Side-chain substitutions in a minibinder against an Hpt domain protein

The target is an Hpt domain-containing protein from Sinirhodobacter, and the sequence shown may be one domain of it.

Target sequence: MPAPSFSGPMPAQLAKALADAREQFIRRLVPQIVEIERLQAALDEPGQLAGAIGRLAAIIHKISGVAATVGFPDLGAQAAALDLQLQRLLRTPRPRVPTGLSAMLERLMDLMEDAAFDG

The binder is a helical miniprotein of 69 residues.

Starting sequence: MELFEIYLEKVLKAKSEEDEERIKELLEELVSEFKKQENPSEQAKERVKYVLVLGVVDYYDLYDFAELV

The two are predicted to dock like this:
């Protein structure tokens, strides 16, 4: 009997469950975009900086772990890159926002919009 | 029976019951059993990863399990 291949067909129950998880992931994206925009603005507020970093890290960490599996690998990769920077900032006393962070957040939100409205 | 088959039905049942504590227990067991396998196929890794993601998708505090495979 041939060994199971790495590319064998996906069992129907697993495929259905993943499709449902994808739909749930998509439904959360628009509220998450709104929150990320709010937190991006909060990065410019001296009293809000540390809290904004923490909340951004929480949202983006979750996206980075799930997105590729439910069919959004580019979004997952962007979230993972952001997650690395945010986790470093969380461990830094008196953190400073890196010069490229806002641009990375904008690209992340563009990818989230693509998934939410094209998915 | 493959590892993912055993845990998929249990995780889906716990999700339908909204039983986060049970989901956590199942994911802990799944990761523990998977790590005992010395040369898992890429398909087996992929299917276990899918079950882990299904378990964590609605539960913020469980997210790190998705990274353990």

The site lies on the target's helices. A largely nonpolar stretch includes Met10, Leu14, Ala17, Leu18, Ala21 and Phe25, while Gly65, Val66 and Thr69 extend the surface. Gln24, Arg28, His61 and Lys62 supply polar and basic groups.

All structures and outcomes here come from computational predictions assessed at the interface, not from measurement. Each design is made from, and compared with, the working design, meaning the best so far. Substituted residues always belong to the binder.

1. Alanine in place of Tyr63 leaves the predicted interaction with the target about as it was. The tyrosine lies against target Lys62 and Val66, whereas alanine reaches only Lys62. The ring seems to add little, and the starting sequence remains the working design.

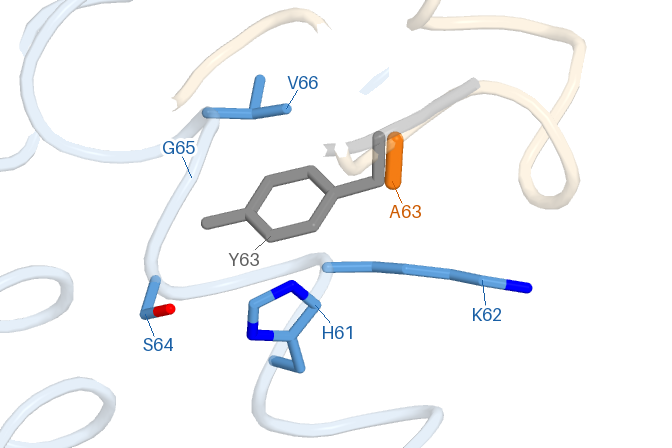
Alanine in place of Tyr63 near target Lys62 and Val66, with the old side chain gray, the new one orange and target residues blue. Throughout, dashed lines are the polar contacts of just the one model drawn; only those that persist from model to model count as bonds in the text.

2. Isoleucine in place of Lys49 is likely a setback and is not kept. The lysine only grazes target Gly65 and Thr69, yet the variant cannot be placed reliably on the target. Such slight contacts do not explain the loss.

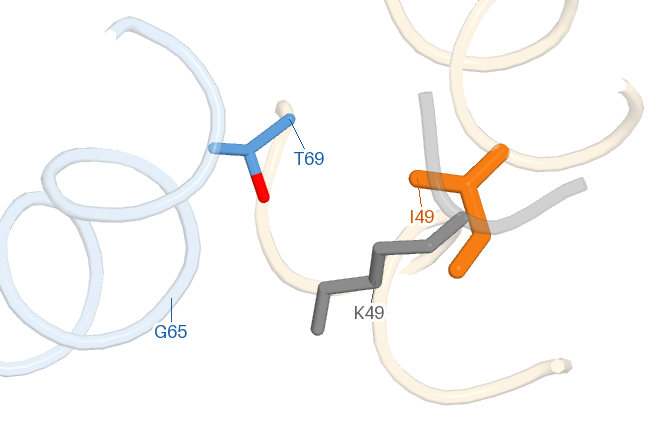
Isoleucine in place of Lys49, with target Gly65 and Thr69.

3. Isoleucine in place of Leu54 is predicted to favor complex formation strongly. Both isomers rest on target Ala17 and Leu18, but the surroundings change. Binder Val57 gains packing against target Gln24 and Phe25, and binder Lys15 hydrogen-bonds to that glutamine, while binder Val53 loses target Val66. Branching nearer the backbone may seat the third helix more snugly. This becomes the working design.

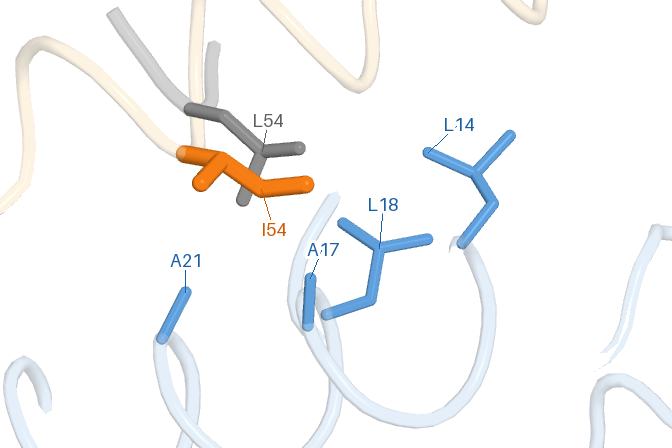
Isoleucine in place of Leu54, with target Leu14, Ala17, Leu18 and Ala21.

4. With phenylalanine in place of Gln43 and isoleucine in place of Arg47, predicted binding gives a large advantage to the working design. Arg47 hydrogen-bonds to the backbone of target Pro9 and lies along target Pro11 and Leu14; isoleucine merely brushes Leu14. Position 43 is peripheral in either form. The binder shifts, and its Phe4 leaves target Pro11 and Leu14. The lost arginine is a plausible cause, but the two effects are not separated.

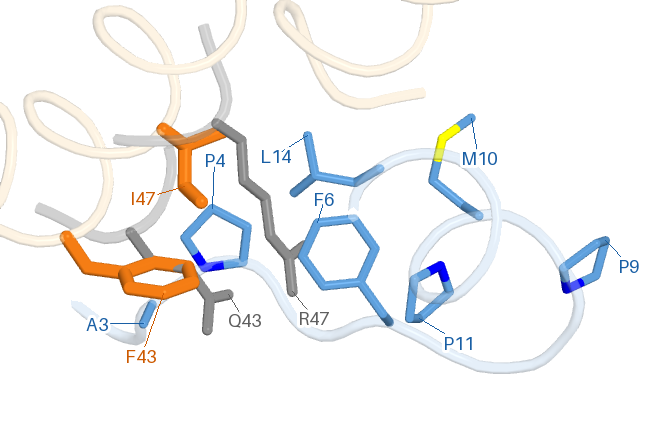
Phenylalanine in place of Gln43 and isoleucine in place of Arg47, with target Phe6, Pro9, Pro11 and Leu14.

5. The thing to know about aspartate in place of Tyr60 is that it greatly weakens the modelled interaction here. Tyrosine packs against target Arg28 and Lys62 and hydrogen-bonds to target Gln32. Aspartate forms a salt bridge with Arg28, but the binder moves and its first helix repacks, taking Phe4 off target Pro11 and Leu14. The ion pair apparently cannot repay that rearrangement, and tyrosine stays.

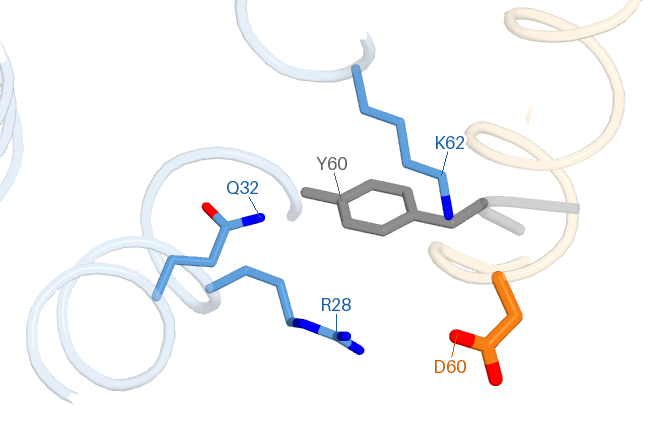
Aspartate in place of Tyr60, with target Arg28, Gln32 and Lys62.

6. Lysine in place of Val57, with proline in place of Asp58, is likely a major setback and is dropped. Val57 covers target Ala21, Gln24 and Phe25, while Asp58 touches that glutamine and makes a backbone hydrogen bond with target Arg28. The variant has no dependable binding geometry. A buried charge, a constrained loop or both could be responsible.

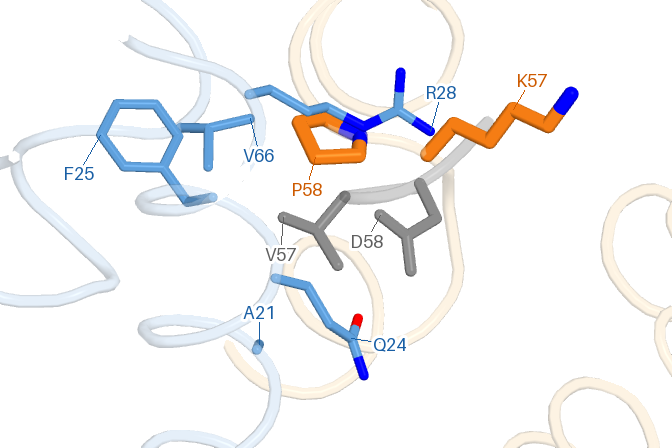
Lysine in place of Val57 and proline in place of Asp58, laid onto the working design's pose near target Ala21, Gln24, Phe25 and Arg28.

7. Aspartate in place of Arg47 likely disfavors complex formation. The short acid makes no stable contact, giving up the hydrogen bond to target Pro9 and the packing against target Pro11 and Leu14, and the binder shifts. Arginine, which is retained, probably suits this spot through its reach and its hydrogen-bond donors.

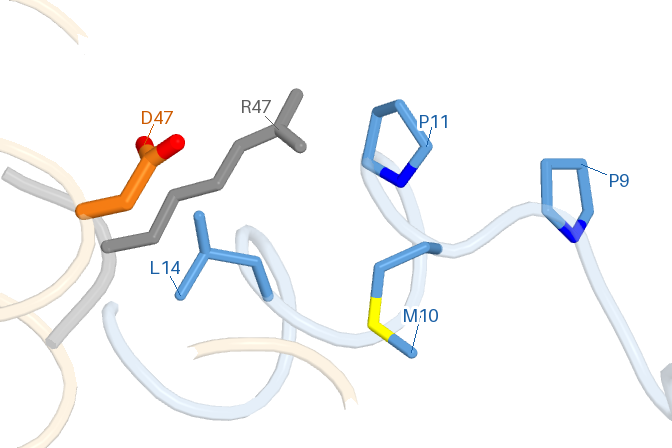
Aspartate in place of Arg47, with target Pro9, Met10, Pro11 and Leu14.

8. Lysine in place of Tyr60, set against the working design, is at a large disadvantage in predicted binding and is discarded. The contacts with target Arg28 and Gln32 disappear, leaving a glancing touch on target Lys62. Repulsion from the two basic target residues is a reasonable inference.

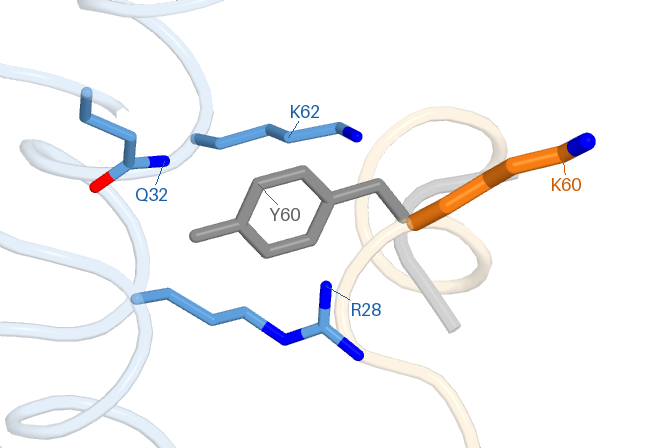
Lysine in place of Tyr60, with target Arg28, Gln32 and Lys62.

9. Isoleucine in place of Ala66 leaves the computed interaction essentially alone. Alanine skims target Gly65, and isoleucine only skims target Gly65 and Val66. The extra bulk finds no close packing, and alanine stays.

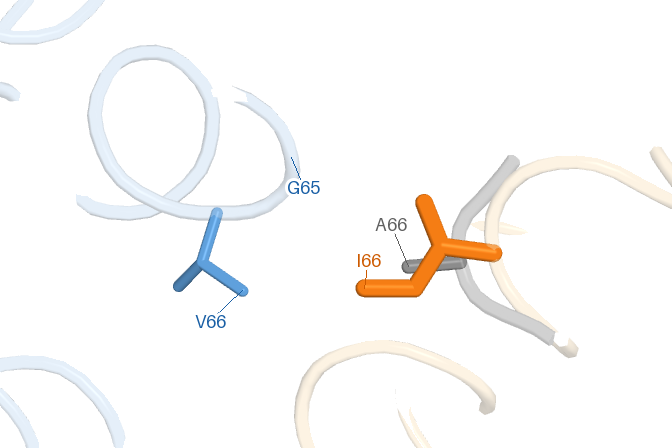
Isoleucine in place of Ala66, with target Gly65 and Val66.

10. Serine in place of Tyr60 is likely a wash and is not adopted. Serine loses the hydrogen bond to target Gln32 and scarcely reaches target Arg28 and Lys62. The ring thus appears dispensable, suggesting that designs 5 and 8 suffer more from what they introduce than from what they remove.

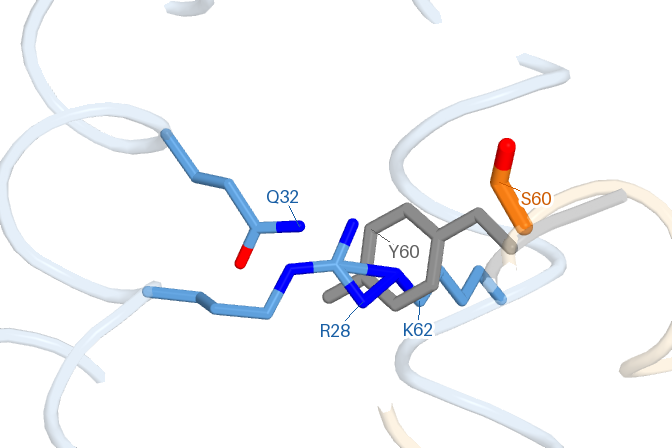
Serine in place of Tyr60, with target Arg28, Gln32 and Lys62.

11. Tyrosine in place of both Phe4 and Val57 is expected to disfavor complex formation strongly, and neither is kept. Tyr4 preserves the contacts with target Pro11 and Leu14, but Tyr57 trades target Ala21, Gln24 and Phe25 for Arg28. Binder Lys15 and Asp58 also lose target Gln24. A ring may be too large for the valine's niche, although neither substitution is tested alone.

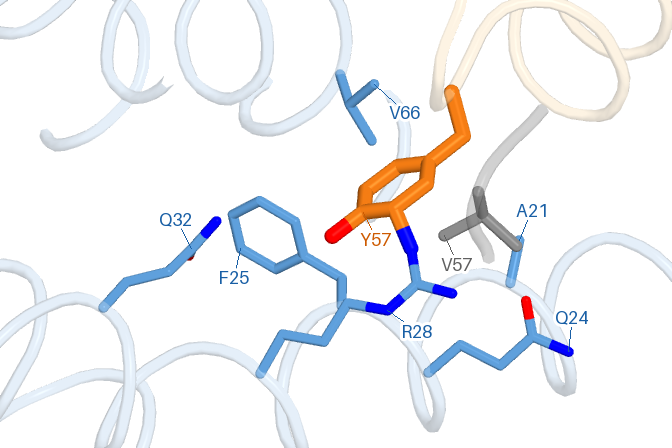
Tyrosine in place of Val57, with target Ala21, Gln24, Phe25 and Arg28.

12. With glutamine in place of Tyr50, the advantage in predicted binding goes to the variant, now the working design. Glutamine keeps target Leu14, Leu18 and Thr69 but releases target Met10, which binder Glu5 and Leu8 now contact. Binder Val53 regains target Val66, although binder Phe4 leaves target Pro11 and Leu14 and binder Lys15 loses its hydrogen bond. The slimmer side chain may let the first helix settle around the methionine.

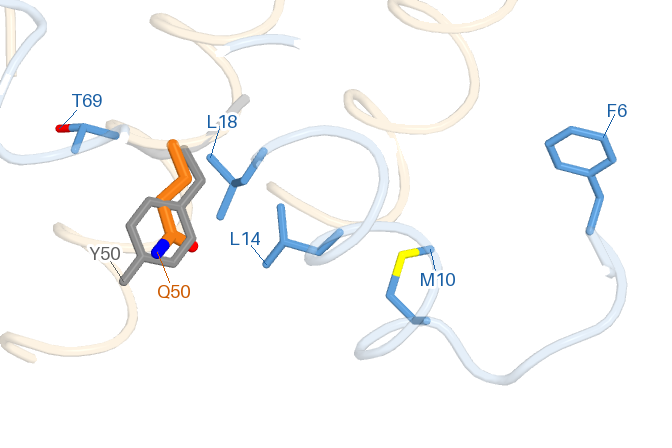
Glutamine in place of Tyr50, with target Met10, Leu14, Leu18 and Thr69.

13. The main point about glutamate in place of Ile54 is that it sharply weakens the predicted interaction. Isoleucine sits on target Ala17 and Leu18, whereas the variant yields no trustworthy model of the complex. Burying a carboxylate on this nonpolar patch is probably costly, and isoleucine stays.

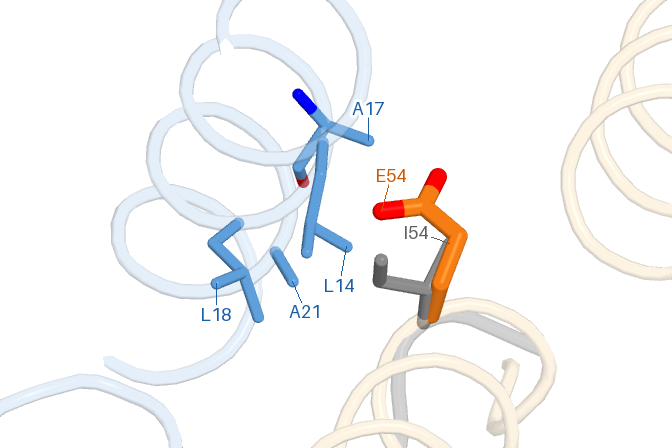
Glutamate in place of Ile54, laid onto the working design's pose near target Ala17 and Leu18.

14. Asparagine in place of Asp64 is likely neutral and is not carried forward. A salt bridge with target Lys62 gives way to faint contacts with target His61 and Lys62. The ion pair seems worth little, as is common where water competes for the charges.

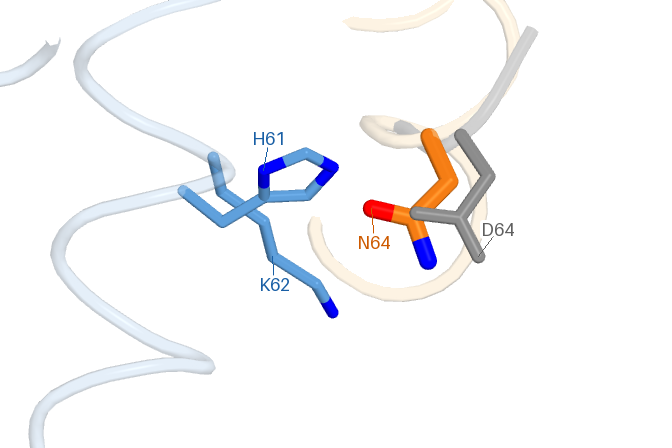
Asparagine in place of Asp64, with target His61 and Lys62.

15. Leucine in place of Phe4 likely disfavors complex formation and is set aside. Phenylalanine rests against target Met10, while leucine only brushes target Ser5, Phe6 and Leu14. Aromatic rings pair well with methionine, and leucine may be too small to maintain the contact.

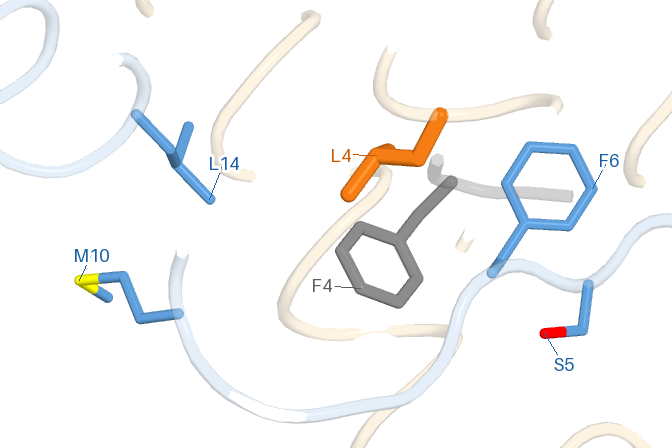
Leucine in place of Phe4, with target Ser5, Phe6, Met10 and Leu14.

16. Tryptophan in place of Phe4, together with aspartate in place of Tyr60, has the advantage over the working design in predicted binding, and both are carried forward. Tryptophan keeps target Met10 and adds Leu14. Aspartate replaces packing against target Arg28 and Lys62 with a salt bridge to the arginine. The same aspartate fares badly in design 5, so Trp4, Gln50 or both may accommodate it, but neither new substitution can take sole credit.

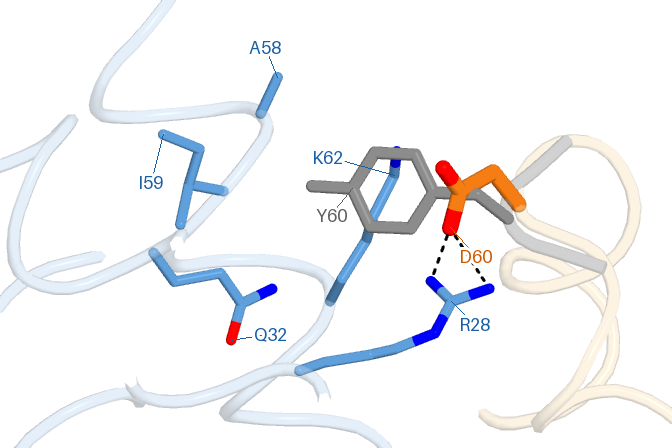
Aspartate in place of Tyr60, with target Arg28, Gln32 and Lys62.

17. The thing to know about histidine in place of Glu67 is that it strengthens the modelled interaction. Glutamate hydrogen-bonds to target His61. Histidine bonds to both that residue's side chain and its backbone, and lies against target His61, Ser64 and Gly65. The ring probably helps by combining polar groups with a flat packing face, and it joins the working design.

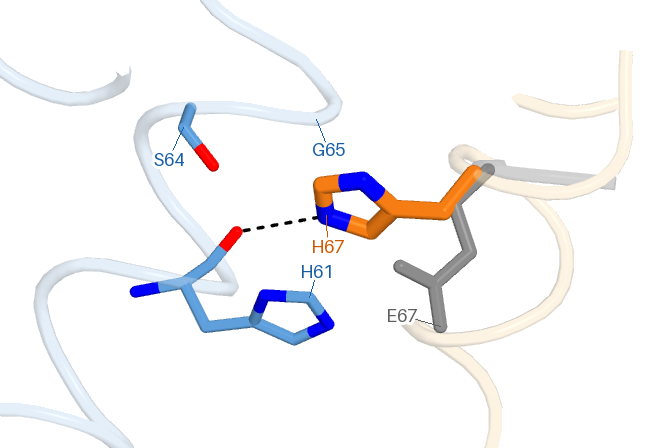
Histidine in place of Glu67, with target His61, Ser64 and Gly65.

18. Alanine in place of Tyr63 is likely a wash in this background too, so tyrosine remains. Packing against target Arg28 and Val66 is lost, while that against target Lys62 persists. New hydrogen bonds may compensate: backbone bonds linking binder Val56 and Val57 to that lysine, and one from binder His67 to target Ser64.

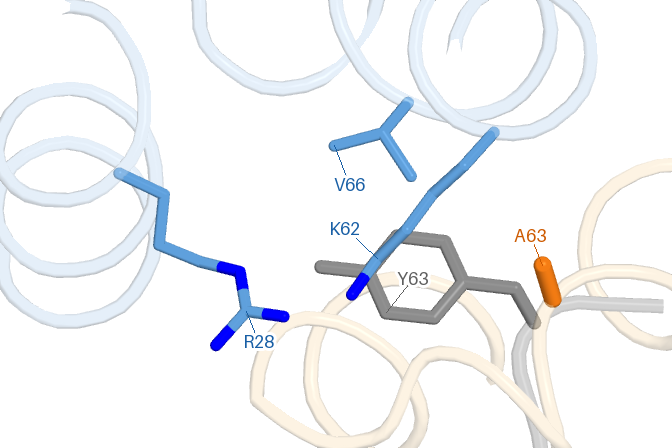
Alanine in place of Tyr63, with target Arg28, Lys62 and Val66.

19. Glutamate in place of Asp60 roughly ties with the working design in predicted binding. Either acid forms salt bridges with target Arg28 and Lys62, so the extra methylene seems to matter little. Aspartate is retained.

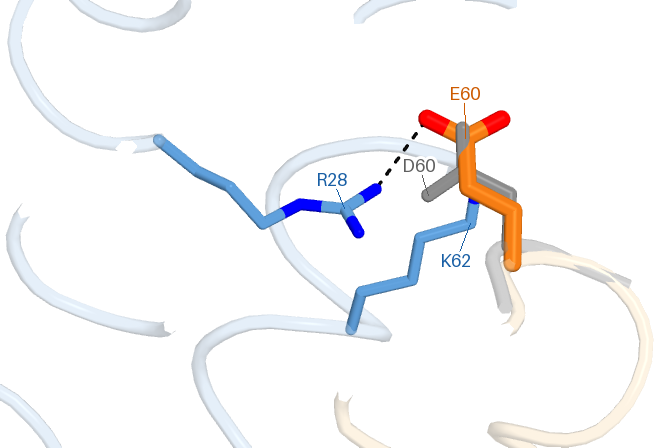
Glutamate in place of Asp60, with target Arg28 and Lys62.

The best overall is design 17, which is predicted to bind far better than the start and differs from it by Trp4, Gln50, Ile54, Asp60 and His67.

Final sequence: MELWEIYLEKVLKAKSEEDEERIKELLEELVSEFKKQENPSEQAKERVKQVLVIGVVDYDDLYDFAHLV

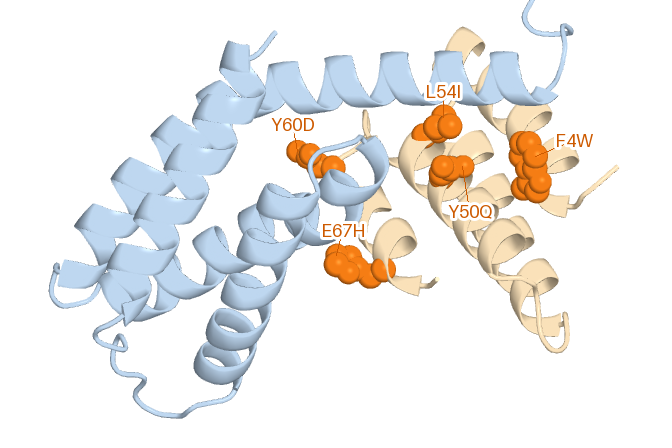
The final complex, with the target pale blue, the binder pale orange and side chains that differ from the start as orange spheres.

The predictions favor a binder with compact, branched nonpolar residues at its center: Ile54 on target Ala17 and Leu18, and Val57 on target Ala21, Gln24 and Phe25. Around target Met10 and Leu14, they favor an aromatic residue at binder position 4, arginine at 47 and glutamine over tyrosine at 50. Histidine at 67 suits the surface around target His61. An acid at 60 pairs with target Arg28 and Lys62, but fares well only in designs that also carry Trp4 and Gln50. Binder positions 63, 64 and 66 tolerate the substitutions tried.

The predictions argue against an acid at 47 or 54, lysine at 60, leucine at 4 and isoleucine at 49. Charge or bulk at 57 and proline at 58 also look unfavorable, though that evidence comes only from paired substitutions.